The target is AlkB from Pseudomonadota, an oxidative demethylase that repairs alkylated bases in DNA.

Target sequence: MSTLSLFDPVPGNVLTLDTGLIALPGLALPYAASLAQAVQELVHSVPWRHMQVPSGHRMSAAQSSCGDLGWISDEHGYRYSPTDPQSGLAWPAMPAIFKELLTHIAQESGQGPFQPDTCLINYYDEQAHMSLHQDRNERDLQHPIVSVSLGREALFLWGGAKRSDPVRTLRLRDGDVLVWWGPSRLNFHGVRRLEGPAHPLWGTGRVNLTFRKAG

The starting design is a 72-residue helical minibinder: DEVKRELDYYAKLIEENPLGFDYSEKTIEELAEKVIEEIRNGMKDEDILEKARVFANYFGNEPLIKELRKLD

A model of the two together, with the target as the first chain:
Amino acid sequence: MSTLSLFDPVPGNVLTLDTGLIALPGLALPYAASLAQAVQELVHSVPWRHMQVPSGHRMSAAQSSCGDLGWISDEHGYRYSPTDPQSGLAWPAMPAIFKELLTHIAQESGQGPFQPDTCLINYYDEQAHMSLHQDRNERDLQHPIVSVSLGREALFLWGGAKRSDPVRTLRLRDGDVLVWWGPSRLNFHGVRRLEGPAHPLWGTGRVNLTFRKAG
Amino acid sequence: DEVKRELDYYAKLIEENPLGFDYSEKTIEELAEKVIEEIRNGMKDEDILEKARVFANYFGNEPLIKELRKLD
């Protein structure tokens, strides 16, 4: 018996995966080329960096950001900042194509309108992962998280409100969108590893766009 | 014992590094196998099992996650 992806059904359906977690398989596929171009342009201003956690270790995934705020991690902790500590400059504005995608997600999901002031952009190479964690640095946790997957498949981990709660594995593919809120807003989640064939645009890598209202 | 001591070590490390750190996959897999063996041999200490769940979930160790689920 194999582990089956919850997104094997026809793209465009809305799937309820948990109380307060939905998936829109493949919804971002029509935007794939435009999103890749936007990410490439953003990375010129905010180069990929492997942020340091407070203990001094580095994350295996690389990060970039856009919007009014950017998530940062260093020896002083985790927080949002209006400026990129590497450049000293404000983060680039959220690209128009990101806002267009969020409008489409709101329409199809019935969740929204979304009010993000930040987009954290994660890049995973073949060796990268993200251990099980919560998104809890935002001021108002009533706002949902919107996650958009681009590129190679990932084994996504979805847990509960406690680190020890049972964890499910979900296969996220190019163009898949997740939205979580309410009862699931603080659920633990992570990325175990990338799998599957190389992607035409991203090769062996994966990009994740995570939209949040942080401030 | 050794398994409890190792799980205590990782519980502290996980608490200090909620988003991850560099680790050896082999080292994680070896501890997971020891914990699986202890479970199969009838270990039922709830404190150890809770730490094992945190360990298994944090590192995404599928064999240990599966073994622990049988106890739920």
């Amino acid at each position: 018996m194999s582990t089956l992806s919850l997104f094997d059904p026809v793209p465009g359906n809305v799937l309820t995966l948990d109380t307060g977690l939905i998936a829109l398989p493949g919804l971002a596929l029509p935007y794939a080329a435009s999103l890749a171009q936007a990410v490439q342009e953003l990375v010129h201003s905010v180069p990929w960096r492997h942020m340091q956690v407070p203990s001094g270790h580095r994350m295996s995934a690389a990060q970039s950001s856009c919007g009014d705020l950017g998530w940062i991690s260093d020896e002083h902790g985790y927080r949002y900042s209006p400026t990129d500590p590497q450049s000293g400059l404000a983060w680039p504005a959220m690209p128009a194509i990101f806002k267009e995608l969020l409008t489409h997600i709101a329409q199809e999901s019935g969740q929204g309108p979304f009010q993000p002031d930040t987009c954290l952009i994660n890049y995973y190479d073949e060796q990268a992962h993200m251990s099980l964690h919560q998104d809890r640095n935002e001021r108002d946790l009533q706002h949902p998280i919107v996650s958009v997957s681009l590129g190679r498949e990932a084994l996504f981990l979805w847990g509960g409100a406690k680190r020890s709660d049972p964890v499910r594995t979900l296969r996220l593919r190019d163009g898949d969108v997740l939205v979580w809120w309410g009862p699931s807003r603080l659920n633990f989640h992570g990325v175990r590893r990338l799998e599957g064939p190389a992607h035409p645009l991203w090769g062996t890598g994966r990009v994740n766009l995570t939209f949040r209202k942080a401030g | 014992d050794e398994v409890k001591r190792e799980l205590d070590y990782y519980a502290k490390l996980i608490e200090e590094n909620p988003l991850g750190f560099d680790y050896s996959e082999k080292t994680i897999e070896e501890l997971a196998e020891k914990v699986i063996e202890e479970i199969r041999n009838g270990m039922k200490d709830e404190d150890i099992l809770e730490k094992a769940r945190v360990f298994a979930n944090y590192f995404g160790n599928e064999p240990l996650i599966k073994e622990l689920r049988k106890l739920d």

The site on AlkB spans strands and loops, with a largely hydrophobic cluster at M59, W71, Y78 and H133, a mostly polar loop from R163 to V167, and R192 on a strand. The binder meets the cluster with the loop after its first helix and the polar loop with helix 3. All structures and outcomes here are computed predictions, untested by experiment.

## Mutant 1: P18Y

P18Y is predicted to diminish binding. The binder's loop proline rests against target Y78, and with tyrosine the binder has no reliable placement. Proline may hold the loop in a shape that a larger, more flexible residue cannot maintain.

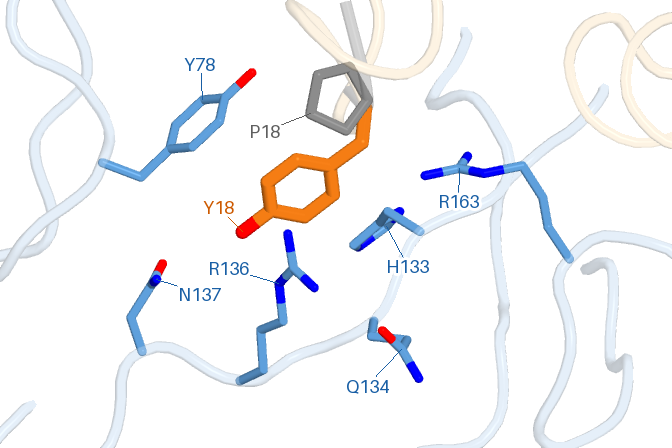
P18Y near target Y78, H133 and R136, with the old side chain gray, the new one orange and target residues blue. These views use one predicted model apiece and draw its polar contacts as dashes; only those that persist from model to model count as bonds in the text.

## Mutant 2: N57M

The N57M swap also diminishes predicted binding. From helix 3, the asparagine hydrogen-bonds to the backbone of target R163 and D165 and touches V167. Methionine lacks the amide for those bonds, which probably explains why the modelled complex becomes uncertain.

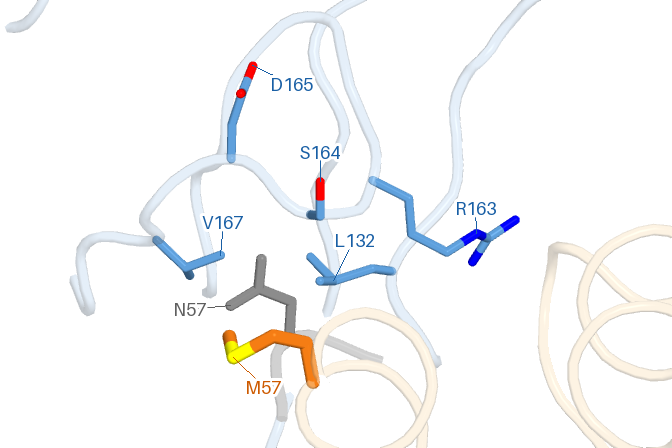
N57M beside target R163, D165 and V167.

## Mutant 3: L13K/I39L

Together, L13K/I39L are predicted to boost binding, and both are carried forward. Neither position, in helices 1 and 2 respectively, steadily touches the target before or after. Elsewhere, binder D22 gains a hydrogen bond to target H57, while binder P18, F21 and Y23 lose their packing against target Y78, H57 and H129. The benefit may be indirect and cannot be assigned to either swap alone.

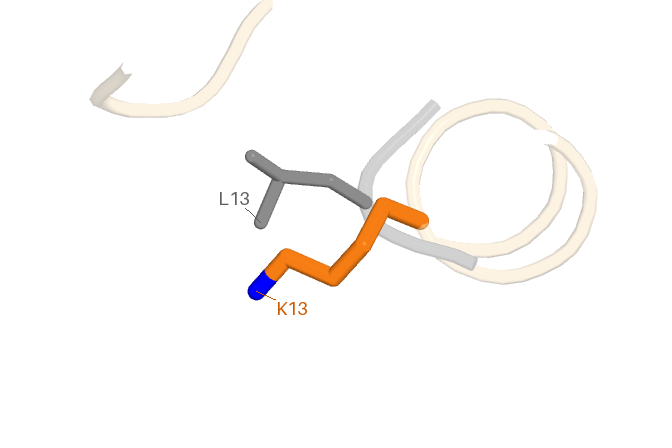
L13K, with no target residue close enough to draw.

## Mutant 4: G20H

Compared with the best design so far, G20H is predicted to diminish binding greatly. This loop glycine only grazes target V53, S55, H57 and S131, and the mutant cannot be placed with confidence. Histidine may crowd the space or disfavor a turn that glycine allows.

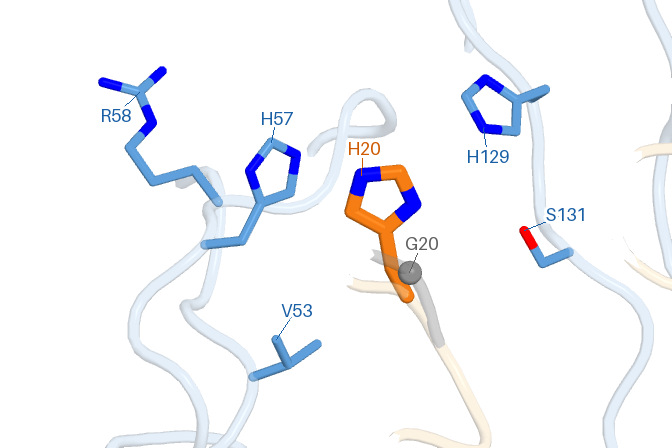
G20H among target V53, H57 and S131.

## Mutant 5: L19W

Predicted binding diminishes with L19W. The leucine reaches from the binder's loop to target W71, Y78 and H133, whereas tryptophan yields no dependable arrangement. Its rings may be too bulky for this aromatic cluster.

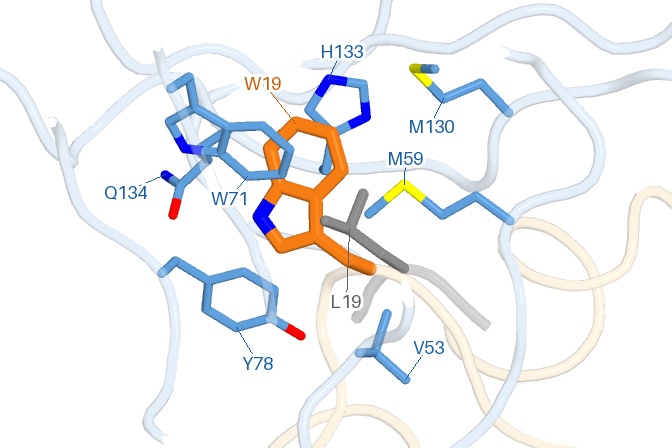
L19W with target M59, W71, Y78 and H133.

## Mutant 6: N17P/F59Y

N17P/F59Y is expected to diminish binding sharply. Binder N17, in the loop, hydrogen-bonds to target S55, while F59 on helix 3 just brushes target R192. The mutant's placement is uncertain. Proline removes the amide and constrains the backbone, a plausible cause, but the tyrosine could also contribute.

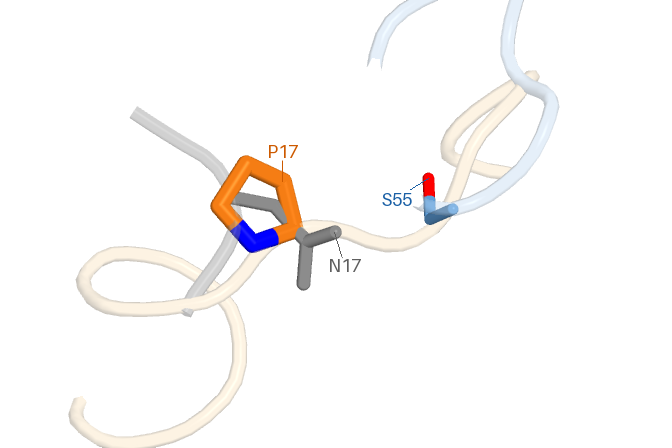
N17P near target S55, laid onto the earlier design's pose.

## Mutant 7: I14V

Shortening a helix 1 side chain with I14V is predicted to diminish binding. Both residues lie against target R163, so no lost partner explains the result. With one carbon fewer, valine may cover less of the arginine's aliphatic stem.

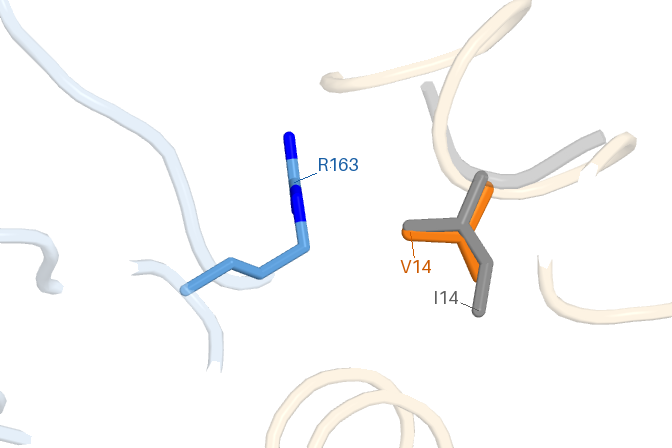
I14V beside target R163.

## Mutant 8: L19S

L19S greatly diminishes modelled binding. Leucine nestles against target W71, Y78 and H133, but serine leaves the binder without a convincing position. A small polar group is probably a poor substitute for a hydrocarbon among these rings.

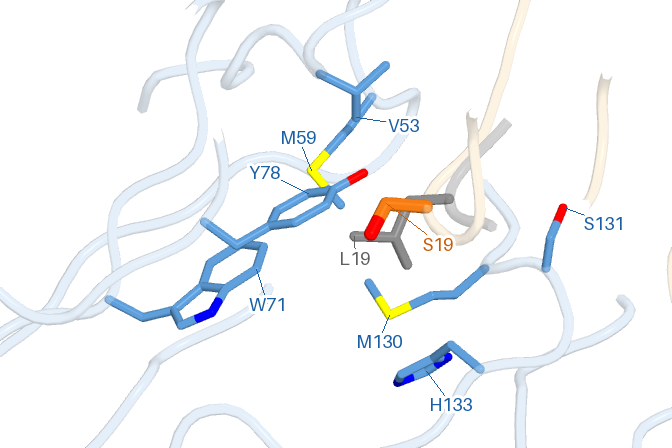
L19S facing target W71, Y78 and H133.

## Mutant 9: L19I

The L19I swap is predicted to diminish binding. Leucine's fit against target W71, Y78 and H133 gives way to an uncertain complex. Isoleucine has the same size and similar hydrophobicity but branches nearer the backbone, which suggests that shape matters here.

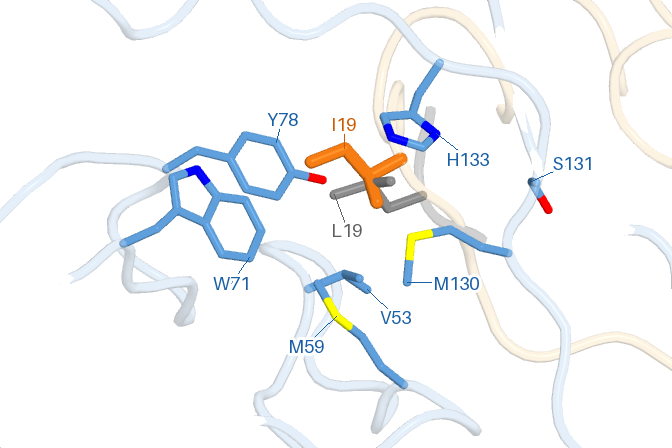
L19I amid target M59, W71, Y78 and H133.

## Mutant 10: L19T/V54Y

With L19T/V54Y, predicted binding diminishes steeply. Binder L19 contacts target W71, Y78 and H133, and V54 on helix 3 sits against target R163 and S164; the mutant has no trustworthy placement. Threonine may be too small and polar, or tyrosine too large, but their effects cannot be separated.

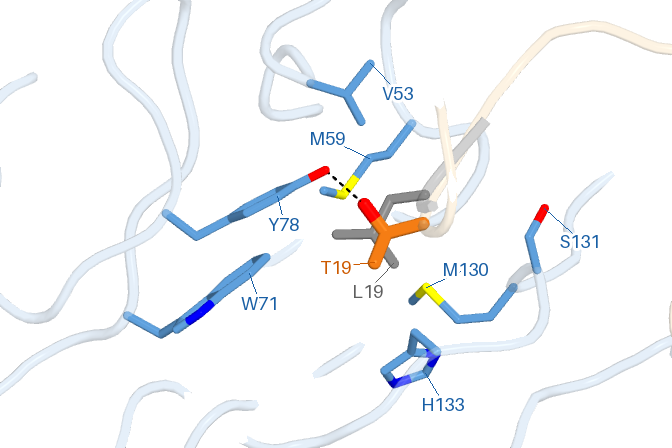
L19T near target W71, Y78 and H133.

## Mutant 11: E50K

The charge reversal E50K is predicted to diminish binding greatly. The helix 3 glutamate hydrogen-bonds to target S164, and with lysine the complex is poorly defined. Lysine cannot accept that bond, and its charge may be unwelcome near the loop carrying target R163.

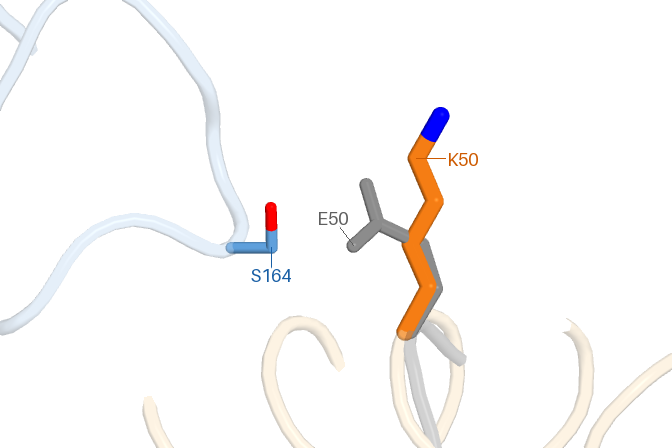
E50K beside target S164, laid onto the earlier design's pose.

## Mutant 12: G60Q

G60Q boosts predicted binding and joins L13K/I39L in the best design so far. Glycine, in the loop after helix 3, scarcely reaches target R192, while glutamine packs against both L157 and R192. Binder E62 also gains packing against that arginine. The added side chain appears to fill unused space, with an amide that suits a charged neighbor.

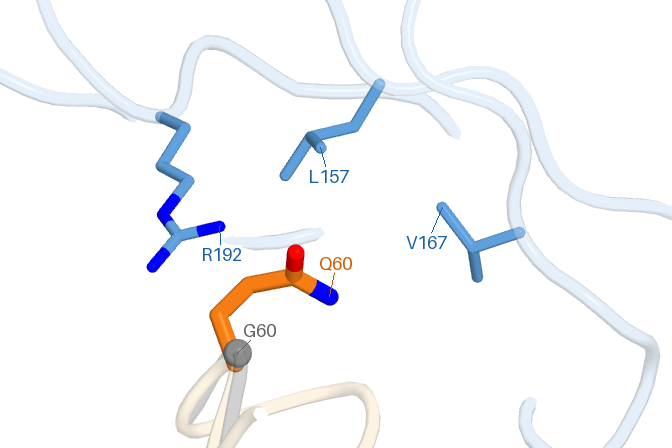
G60Q with target L157, V167 and R192.

## Mutant 13: E62D

E62D is expected to diminish binding severely. The helix 4 glutamate lies against target R192 and forms a salt bridge with it, whereas the aspartate mutant has no reliable pose. Since the charge is unchanged, shorter reach is a likely cause.

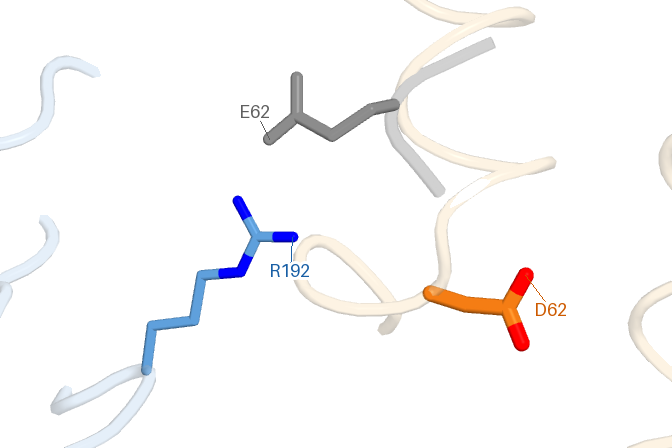
E62D near target R192, laid onto the earlier design's pose.

## Mutant 14: N57E

Modelled binding diminishes greatly with N57E. Asparagine bonds to the backbone of target R163 and D165 and packs against V167, but glutamate gives no clear binding arrangement. Like methionine, it cannot donate a side-chain hydrogen bond, and its charge near target D165 may add a further cost.

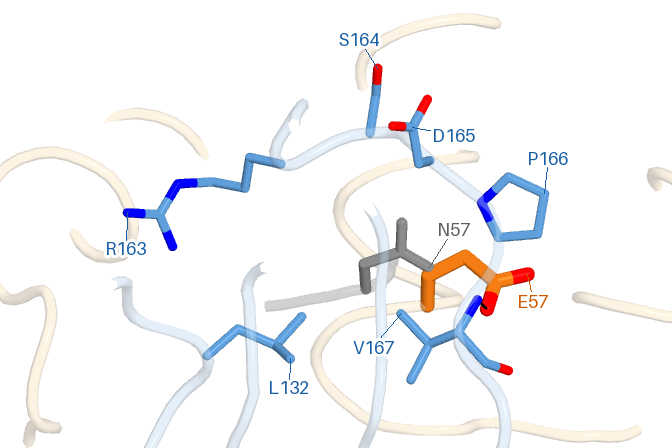
N57E alongside target R163, D165 and V167.

## Mutant 15: L19V

L19V is predicted to diminish binding. Valine keeps leucine's contacts with target M59 and Y78 and adds V53, but loses W71 and H133. It seems too short to reach across the cluster.

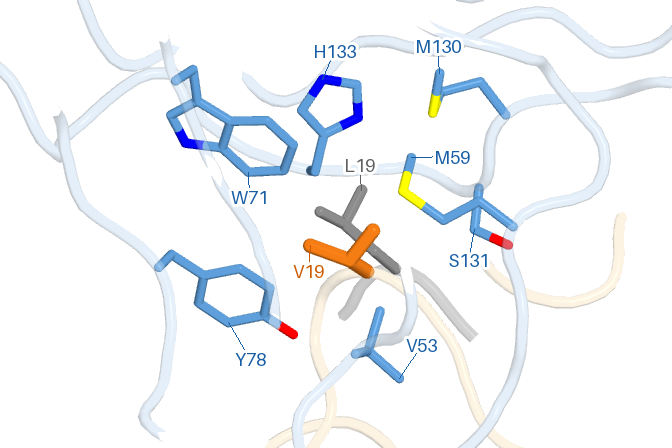
L19V among target V53, M59, W71, Y78 and H133.

## Mutant 16: E62N

The E62N swap sharply diminishes computed binding. Glutamate's packing and salt bridge with target R192 give way to an uncertain complex. Asparagine is both neutral and shorter, and since aspartate also fares badly, lost charge is unlikely to be the whole explanation.

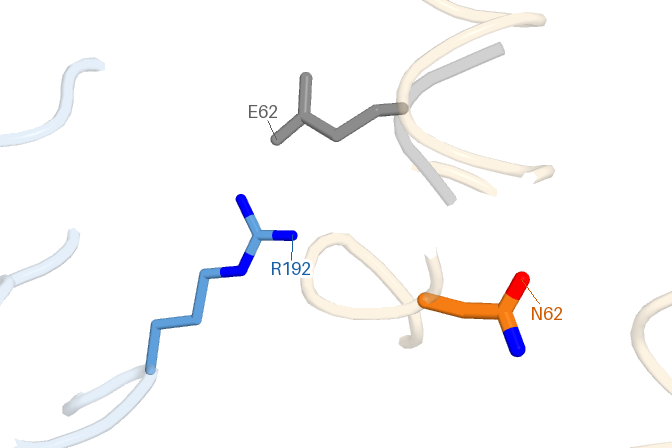
E62N beside target R192, laid onto the earlier design's pose.

## Mutant 17: Y58D

Y58D is predicted to diminish binding greatly. The helix 3 tyrosine rests on target S131, while aspartate instead packs against target R163 and forms a salt bridge with it. Binder N57 gains a hydrogen bond to the backbone of target S164, but binder D22 loses its bond to target H57, and binder E62 its packing on target R192. The new polar contacts apparently cannot make up for these losses and the missing ring.

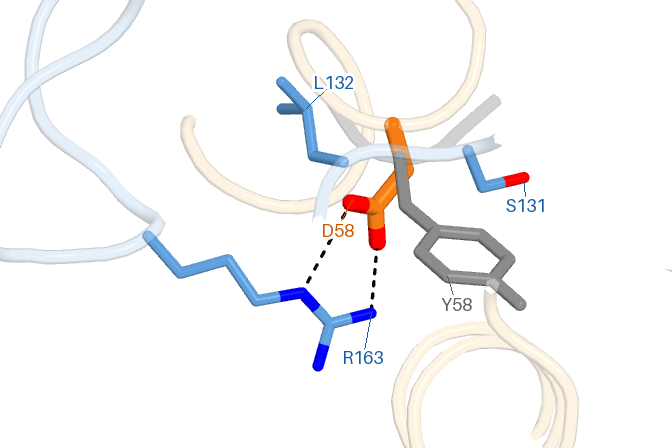
Y58D with target S131, L132 and R163.

## Mutant 18: R69D

R69D is predicted to boost binding and is kept. This helix 4 arginine bonds to the backbone of target V167 in the starting design, but has no steady target contact in the best design so far, and neither does aspartate. Binder Y58 gains packing against target R163. A small shift in pose or a better charge balance could be responsible, though the contacts do not settle it.

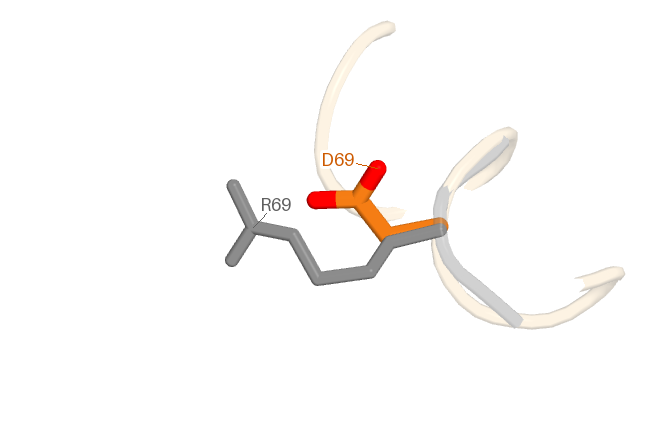
R69D, with no target residue near enough to show.

## The best design and what AlkB favors

The best design overall carries L13K/I39L/G60Q/R69D, which together are predicted to boost binding greatly over the start, with a confidently modelled interface.

Final sequence: DEVKRELDYYAKKIEENPLGFDYSEKTIEELAEKVIEELRNGMKDEDILEKARVFANYFQNEPLIKELDKLD

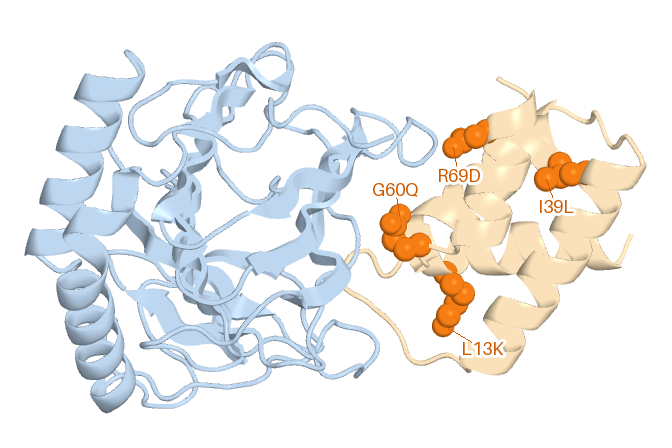
The final complex, with the target pale blue, the binder pale orange and the side chains changed by L13K/I39L/G60Q/R69D as orange spheres.

In the binder's first loop, the predictions favor leucine at 19, fitted against target W71, Y78, M130 and H133; larger, smaller, polar and differently branched replacements all fare worse. Around it they favor keeping P18 against target Y78 and glycine at 20. Binder N17 and D22 supply hydrogen bonds to target S55 and H57, although neither is tested alone.

Along the target's R163 to V167 loop, the predictions favor an asparagine at binder position 57 to bond with the backbone, isoleucine over valine at 14, glutamate over lysine at 50, and tyrosine over aspartate at 58, with binder R53 and V54 adding packing. At target R192, they favor long polar side chains: glutamine at 60 and glutamate at 62. K13 with L39, and D69, are worth retaining despite making no steady contact. The swaps to avoid, on these predictions, add bulk to the first loop, remove the amide at 57, shorten 62, or trade the ring at 58 for a salt bridge.